Researcher: The target is a bacterial thioredoxin: MHMHDPHPYSYDVEEANFDERVVARSQDAPILLDIGAEWCAPCKVLGPHLERLAKEYSGKFLLAKVDADENMRIAGKHKVRGFPTVIAYSRGAEFDRFHSSQPDHFLRQFIDKLISHHQSGA

The starting binder is a nanobody, numbered sequentially along its chain: EVQLVESGGGLVQPGRSLTLSCAASGFTSSIVATGWYRQAPGKQRELVAAIQDGSTAYADSVKGRFTISRDNAKNSIYLQMNSLRPEDTALYYCAASLSEDWSRKYWGQGTQVTVSS

Modeller: Every structure and outcome here is a model's prediction, unverified by measurement.

Researcher: In the binder's CDR3, Ser99 grazes target Arg81, while Trp102 hydrogen-bonds to the Arg81 backbone and lies against Arg81, Gly82 and Phe83. Does Ser99→Tyr with Trp102→Tyr disrupt association?

Modeller: Yes, association is predicted to be disrupted, so the starting design remains the baseline. The mutant has no reliable pose, so contacts cannot tell us which tyrosine is responsible.

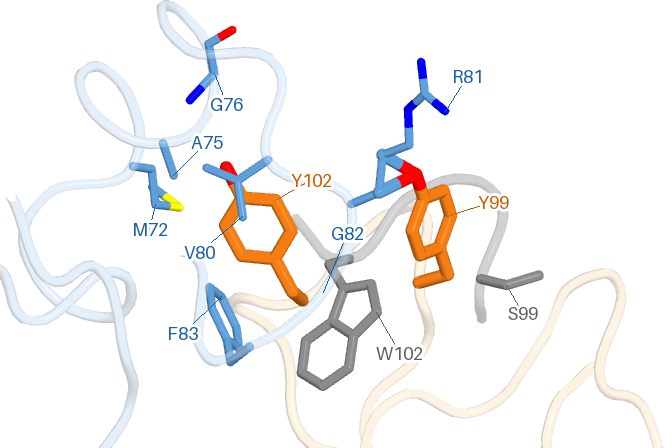
Binder Trp102→Tyr and Ser99→Tyr near target Arg81, Gly82 and Phe83, with old side chains gray, new ones orange and target residues blue. Only one of the repeated predictions is pictured each time, with dashes for its possible hydrogen bonds; a bond that most other predictions lack is treated as absent in the text.

Researcher: Binder Ala50, in CDR2, rests against target Trp39, which Ala96 in CDR3 only brushes. Predict the outcome of Ala50→Ile with Ala96→Val on complex formation.

Modeller: It is predicted to be strongly disfavoured, and no dependable pose emerges. Branched side chains may crowd Trp39, though either mutation could be the cause.

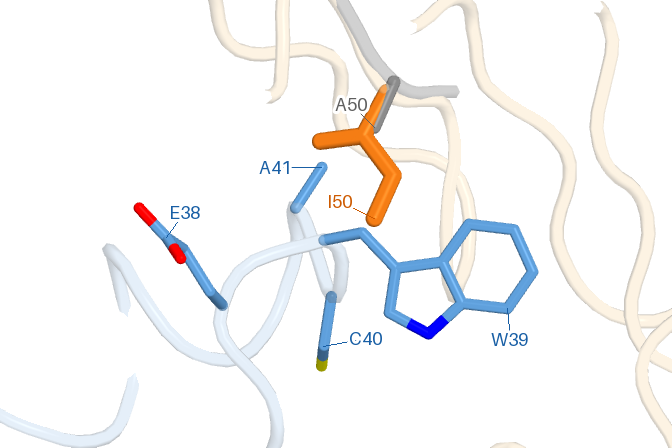
Binder Ala50→Ile, overlaid on the baseline pose, beside target Glu38, Trp39 and Ala41.

Researcher: Binder Lys105, in CDR3, touches target Trp39 and forms a salt bridge with Asp69. How does Lys105→Arg, with Ala96→Leu at the edge of Trp39, compare with the baseline in affinity?

Modeller: Its predicted affinity matches closely, and the baseline stays. Arg105 keeps both interactions, Leu96 still hardly reaches Trp39, and binder Tyr37 gains contact with that ring. Either positive side chain seems able to partner Asp69.

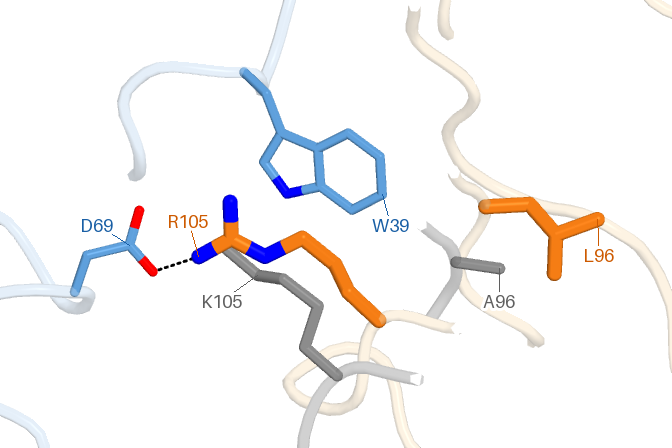
Binder Lys105→Arg and Ala96→Leu with target Trp39 and Asp69.

Researcher: Binder Ala33, in CDR1, and Ser97, in CDR3, both touch target Trp39. Does Ala33→Tyr with Ser97→Ile disrupt association?

Modeller: No, predicted association is essentially unaffected, and neither is kept. The pose shifts, however: Tyr33 meets Trp39, Ile97 meets target Met72, and binder Tyr37 and Lys105 gain hydrogen bonds to target Asp69. Binder Gln52 loses target Pro42 and Phe83, and binder Ser55 loses target Ala41. The gains and losses may cancel.

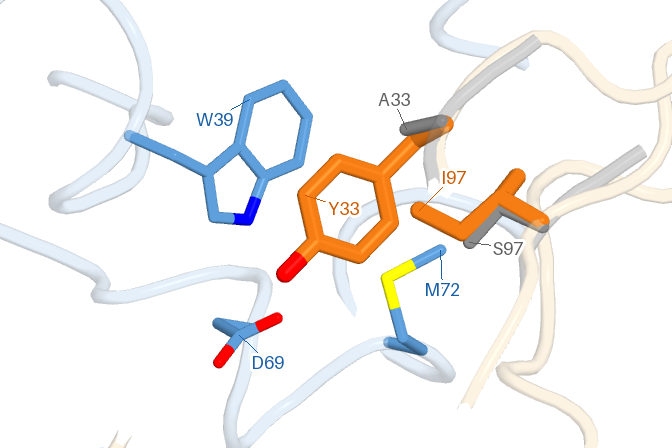
Binder Ala33→Tyr and Ser97→Ile near target Trp39, Asp69 and Met72, with the old binder overlaid on the new pose.

Researcher: In the binder's CDR2, Ala50 contacts target Trp39, and Ala57 contacts Ala41 and Lys44. What does Ala50→Val with Ala57→Val do to complex formation?

Modeller: It is predicted to be strongly disfavoured, with no trustworthy pose. Both mutants that enlarge Ala50 fare very badly, suggesting a tight space there, although neither isolates that position.

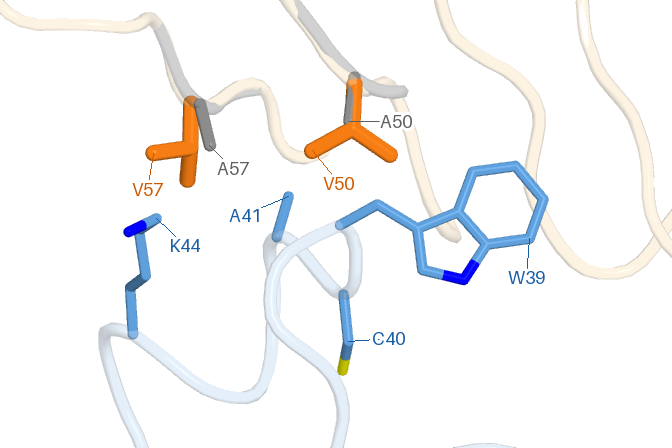
Binder Ala57→Val and Ala50→Val, overlaid on the baseline pose, near target Trp39, Ala41 and Lys44.

Researcher: How does affinity compare for Ala57→Leu, beside target Ala41 and Lys44, together with Trp102→Val, on the target's Arg81 to Phe83 loop?

Modeller: This mutant is predicted to outperform the baseline, and replaces it. Leu57 keeps alanine's contacts and also reaches target Trp39. Val102 gives up the backbone hydrogen bond and sits against target Val80, Arg81 and Phe83. A better nonpolar fit may explain the gain, but the credit cannot be divided.

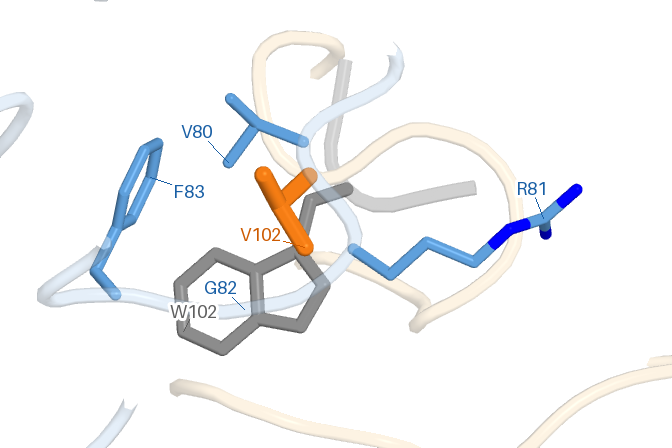
Binder Trp102→Val against target Val80, Arg81, Gly82 and Phe83.

Researcher: Binder Gln52, in CDR2, touches target Pro42 and hydrogen-bonds to the Phe83 backbone, while Lys105 engages target Trp39 and Asp69. Does Gln52→Met with Lys105→Asn disrupt association?

Modeller: Yes, the predicted disruption is severe, and the binder cannot be placed reliably. Methionine lacks glutamine's hydrogen-bonding amide and asparagine lacks lysine's charge, so the loss of either polar anchor, or both, is a plausible cause.

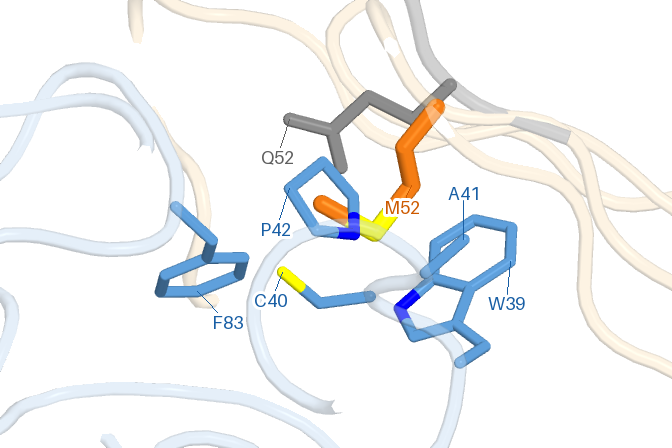
Binder Gln52→Met, overlaid on the baseline pose, near target Pro42 and Phe83.

Researcher: Binder Ser55, in CDR2, lies against target Ala41 and Pro42, and Ser103, in CDR3, against target Met72. Predict the outcome of Ser55→Ile with Ser103→Leu.

Modeller: Complex formation is predicted to be favoured, and both mutations join the baseline. Ile55 covers the same residues as serine, while Leu103 contacts target Ala75 and Phe83 instead of Met72. Both patches are nonpolar and probably suit a hydrocarbon better than a hydroxyl, though either mutation might supply most of the gain.

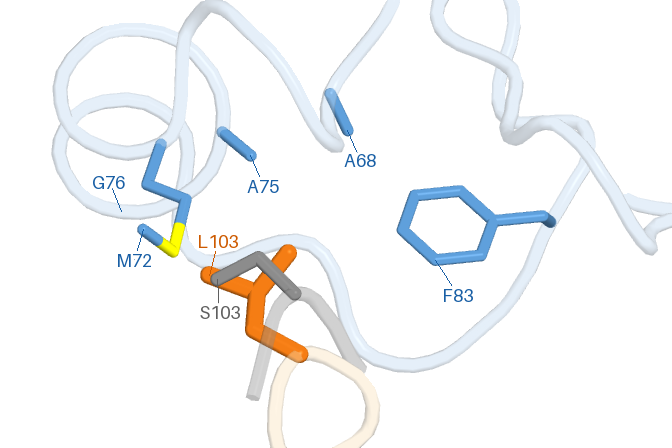
Binder Ser103→Leu among target Met72, Ala75 and Phe83.

Researcher: Binder Thr34, in CDR1, skims target Trp39. How does Thr34→Trp compare in affinity when paired with Leu103→Val, at the target's Ala75 and Phe83 patch?

Modeller: It closely matches the baseline in predicted affinity and is not adopted. Trp34 remains marginal to Trp39, and Val103 exchanges leucine's partners for target Met72. That alternative nonpolar contact may compensate for the shorter reach.

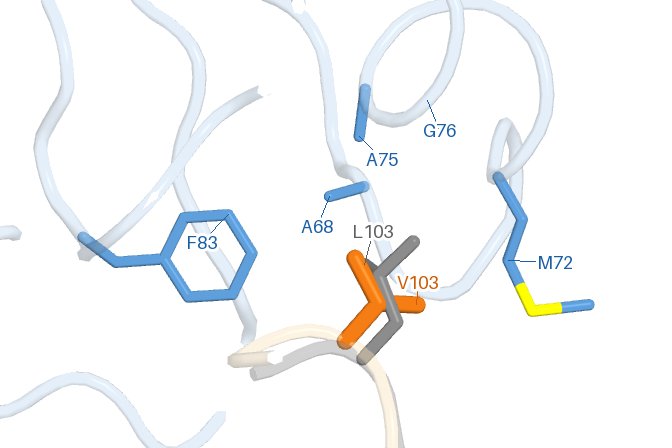
Binder Leu103→Val among target Met72, Ala75 and Phe83.

Researcher: Binder Ala33 sits against target Trp39, and Glu100, in CDR3, scarcely reaches target Arg81. Does Ala33→Glu with Glu100→Asp disrupt association?

Modeller: Yes, association is predicted to suffer. Glu33 hydrogen-bonds to Trp39 and touches both it and target Phe83, while Asp100 has no persistent contact. Burying a charge between aromatic rings may cost more than the hydrogen bond returns, although Asp100 could also contribute.

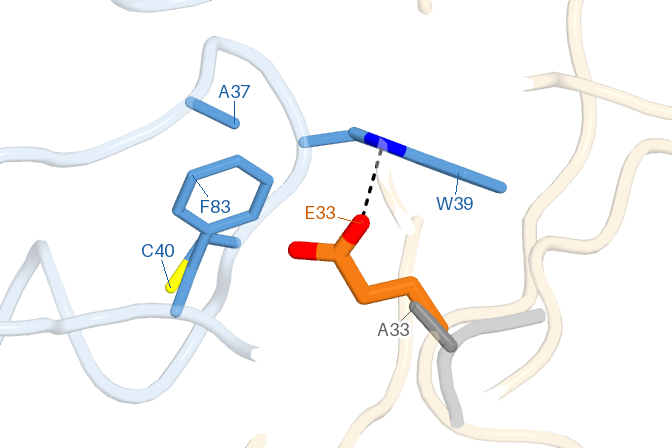
Binder Ala33→Glu beside target Trp39 and Phe83.

Researcher: Binder Ile55 covers target Ala41 and Pro42, and Val102 now contacts the whole stretch from target Val80 to Phe83. What is expected of Ile55→Val with Val102→Lys?

Modeller: Complex formation is predicted to be disfavoured. Val55 keeps its partners, but Lys102 retains only Arg81 and Gly82, and binder Lys105 loses its salt bridge to target Asp69. Lysine may be a poor fit because it gives up nonpolar contact and brings positive charge near Arg81.

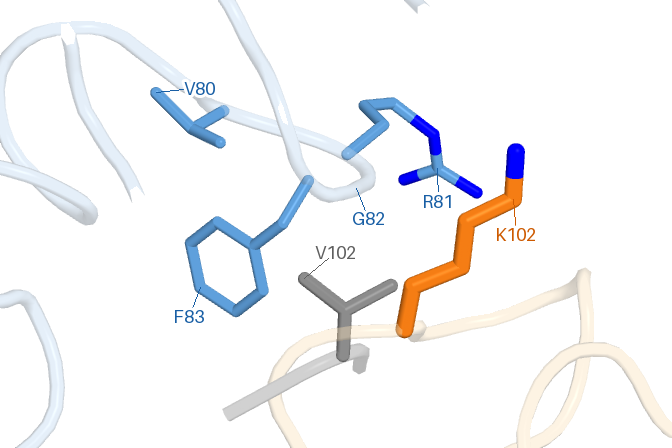
Binder Val102→Lys beside target Val80, Arg81, Gly82 and Phe83.

Researcher: Binder Ala95, in CDR3, touches target Trp39 in this baseline, and Thr34 grazes it. How does Thr34→Ser with Ala95→Glu compare in affinity?

Modeller: It is predicted to fall short. Neither new residue holds a contact, and binder Ala50 and Ser97 also lose Trp39. The larger, charged glutamate may disturb the pocket around that ring, though its effect is not isolated.

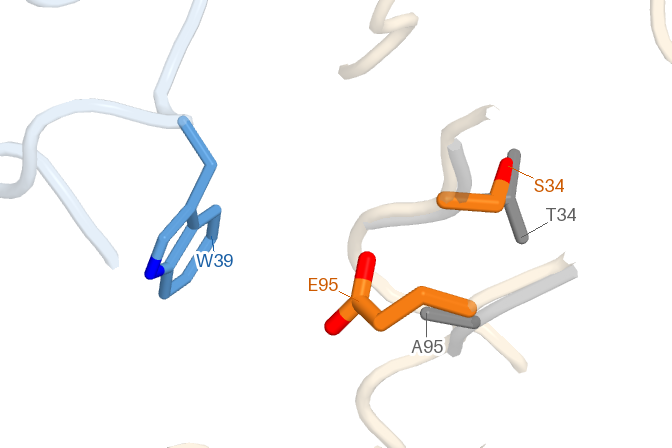
Binder Ala95→Glu and Thr34→Ser near target Trp39.

Researcher: Binder Ala33 and Ala50 both border target Trp39. Does Ala33→Tyr with Ala50→Trp disrupt association?

Modeller: Yes, it is predicted to be badly disrupted, leaving no credible pose. The added rings probably take space that Trp39 needs. Tyr33 is tolerated in an earlier mutant, so suspicion falls on Trp50 or on the combination.

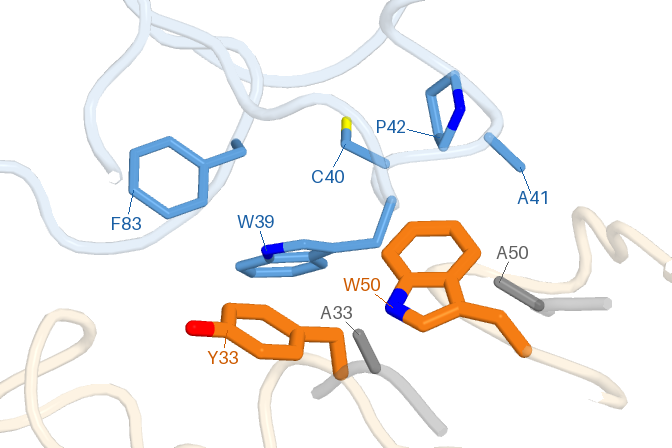
Binder Ala50→Trp and Ala33→Tyr near target Trp39, Pro42 and Phe83.

Researcher: Binder Leu57 touches target Trp39, Ala41 and Lys44, and Val102 lies along target Val80 to Phe83. Predict the outcome of Leu57→Met with Val102→Trp.

Modeller: Complex formation is predicted to be about unchanged, so the baseline stands. Met57 keeps leucine's contacts, Trp102 keeps all but Val80, and binder Lys105 loses its salt bridge. The broad tryptophan ring may offset those losses, and the bridge appears dispensable in this setting.

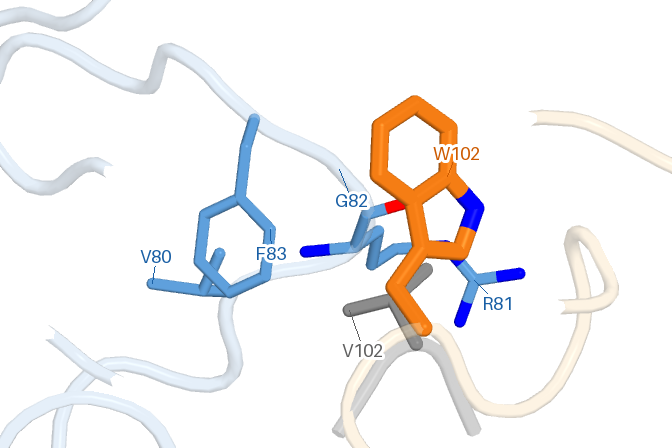
Binder Val102→Trp beside target Val80, Arg81, Gly82 and Phe83.

Researcher: How does Leu57→Ala alone, at that same target patch of Trp39, Ala41 and Lys44, compare in affinity?

Modeller: Its predicted affinity is close to the baseline's, and leucine stays. Ala57 loses Trp39 but keeps Ala41 and Lys44, so leucine's extra reach seems to add little here. Since restoring Trp102 alongside Met57 is also neutral, the source of the earlier gain from Leu57 and Val102 remains unresolved.

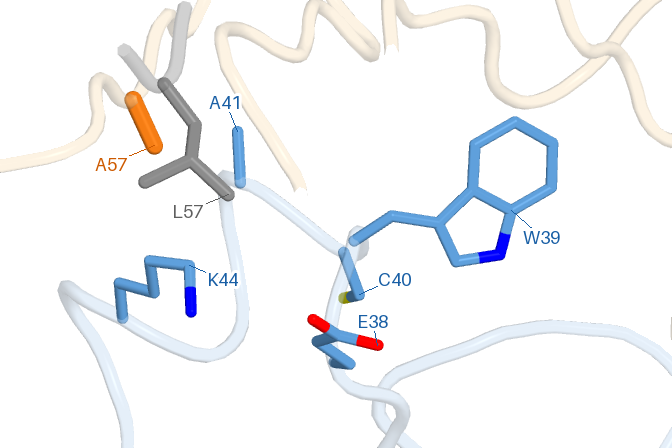
Binder Leu57→Ala near target Trp39, Ala41 and Lys44.

Researcher: Binder Ser97 rests against target Trp39. Does Ser97→Ile alone disrupt association?

Modeller: No, association is predicted to be promoted, and Ile97 enters the baseline. It stays against Trp39, although binder Ala95 loses that contact. Isoleucine probably offers the ring a better nonpolar surface than serine does. Its earlier neutral showing comes with Tyr33, a different baseline and a shifted pose, so the benefit seems to depend on its surroundings.

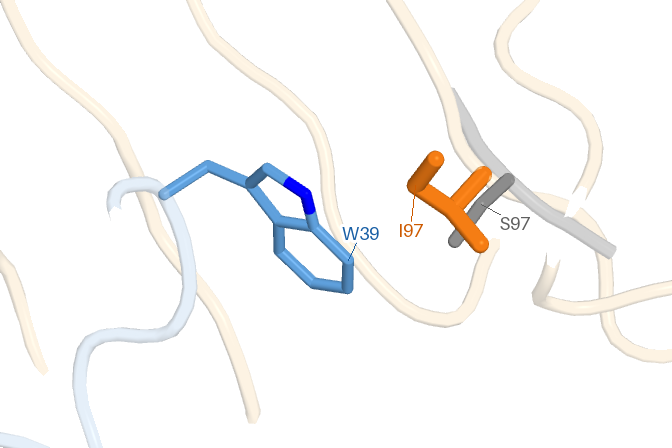
Binder Ser97→Ile beside target Trp39.

Researcher: Binder Val102 follows target Val80 to Phe83, and Leu103 meets target Ala75 and Phe83. What does Val102→Phe with Leu103→Tyr do to complex formation?

Modeller: It is predicted to be disfavoured. Tyr103 touches target Met72, Ala75 and Gly76 and hydrogen-bonds to the Ala75 and Val80 backbones, but leaves Phe83. Phe102 loses Val80, and binder Leu57 loses target Trp39. Adjacent aromatic rings may compromise the fit more than the new hydrogen bonds help it.

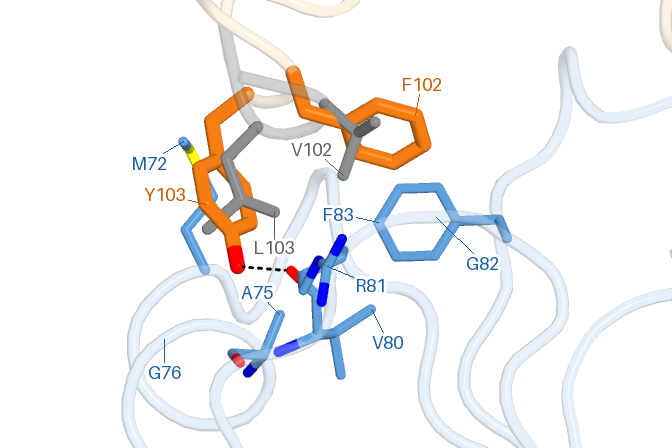
Binder Val102→Phe and Leu103→Tyr near target Met72, Ala75, Val80 and Phe83.

Researcher: Binder Asp53, in CDR2, just brushes target Pro42, while Leu57 contacts target Trp39, Ala41 and Lys44. How does Asp53→Asn with Leu57→Phe compare in affinity?

Modeller: It is predicted to fall short of the baseline. Asn53 makes no lasting contact, and Phe57 keeps Ala41 and Lys44 but loses Trp39. Ala57 loses that contact without penalty, so the contacts alone do not explain this result.

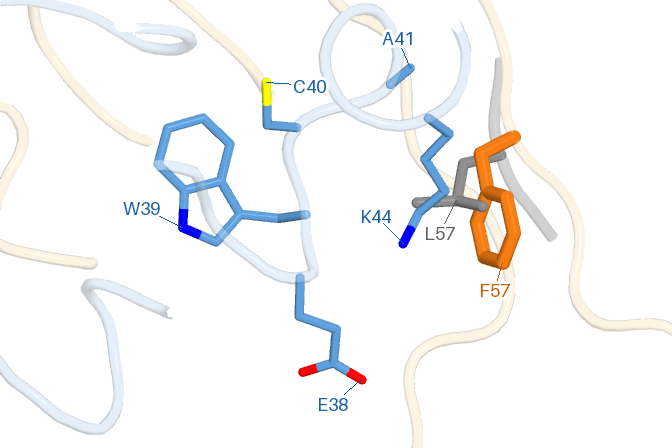
Binder Leu57→Phe near target Trp39, Ala41 and Lys44.

Researcher: Which design ranks best overall?

Modeller: The one carrying Ser55→Ile, Ala57→Leu, Ser97→Ile, Trp102→Val and Ser103→Leu. It ranks far above the start in the predictions, with moderate confidence in its modelled interface. Its sequence is: EVQLVESGGGLVQPGRSLTLSCAASGFTSSIVATGWYRQAPGKQRELVAAIQDGITLYADSVKGRFTISRDNAKNSIYLQMNSLRPEDTALYYCAAILSEDVLRKYWGQGTQVTVSS

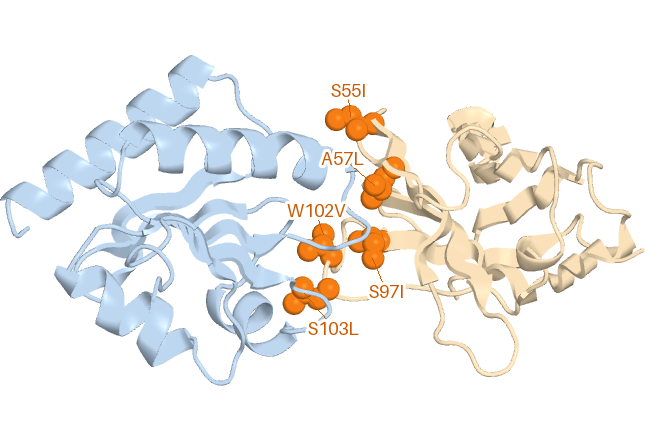
The whole final complex, with the target pale blue, the binder pale orange and side chains that differ from the start as orange spheres.

Researcher: What does this target want from a binder?

Modeller: The predictions favour a snug, nonpolar pocket for target Trp39, lined by binder Ala33, framework Leu47, Ala50, Leu57 and Ile97. Isoleucine at 97 is the only gain traced to a single mutation. Position 50 seems best kept small, since every mutant enlarging it fares far worse, although each carries another mutation too. Mutants bringing glutamate to 33 or 95 also lose ground.

Around that pocket, they favour aliphatic side chains: binder Ile55 on target Ala41 and Pro42, binder Val102 along target Val80 to Phe83, and binder Leu103 on target Ala75 and Phe83. Position 57 also tolerates alanine or methionine. Mutants with Phe57, with Lys102, or with Phe102 and Tyr103 together are disfavoured.

Finally, they favour keeping the polar anchors: binder Gln52 for the target's Phe83 backbone, and a positive residue at 105 for target Asp69. Each interaction lapses in some mutant without a net penalty, but replacing both residues is predicted to be very costly. Extra hydrogen bonds do not ensure a predicted gain, particularly where they may bury a charge or displace nonpolar contacts.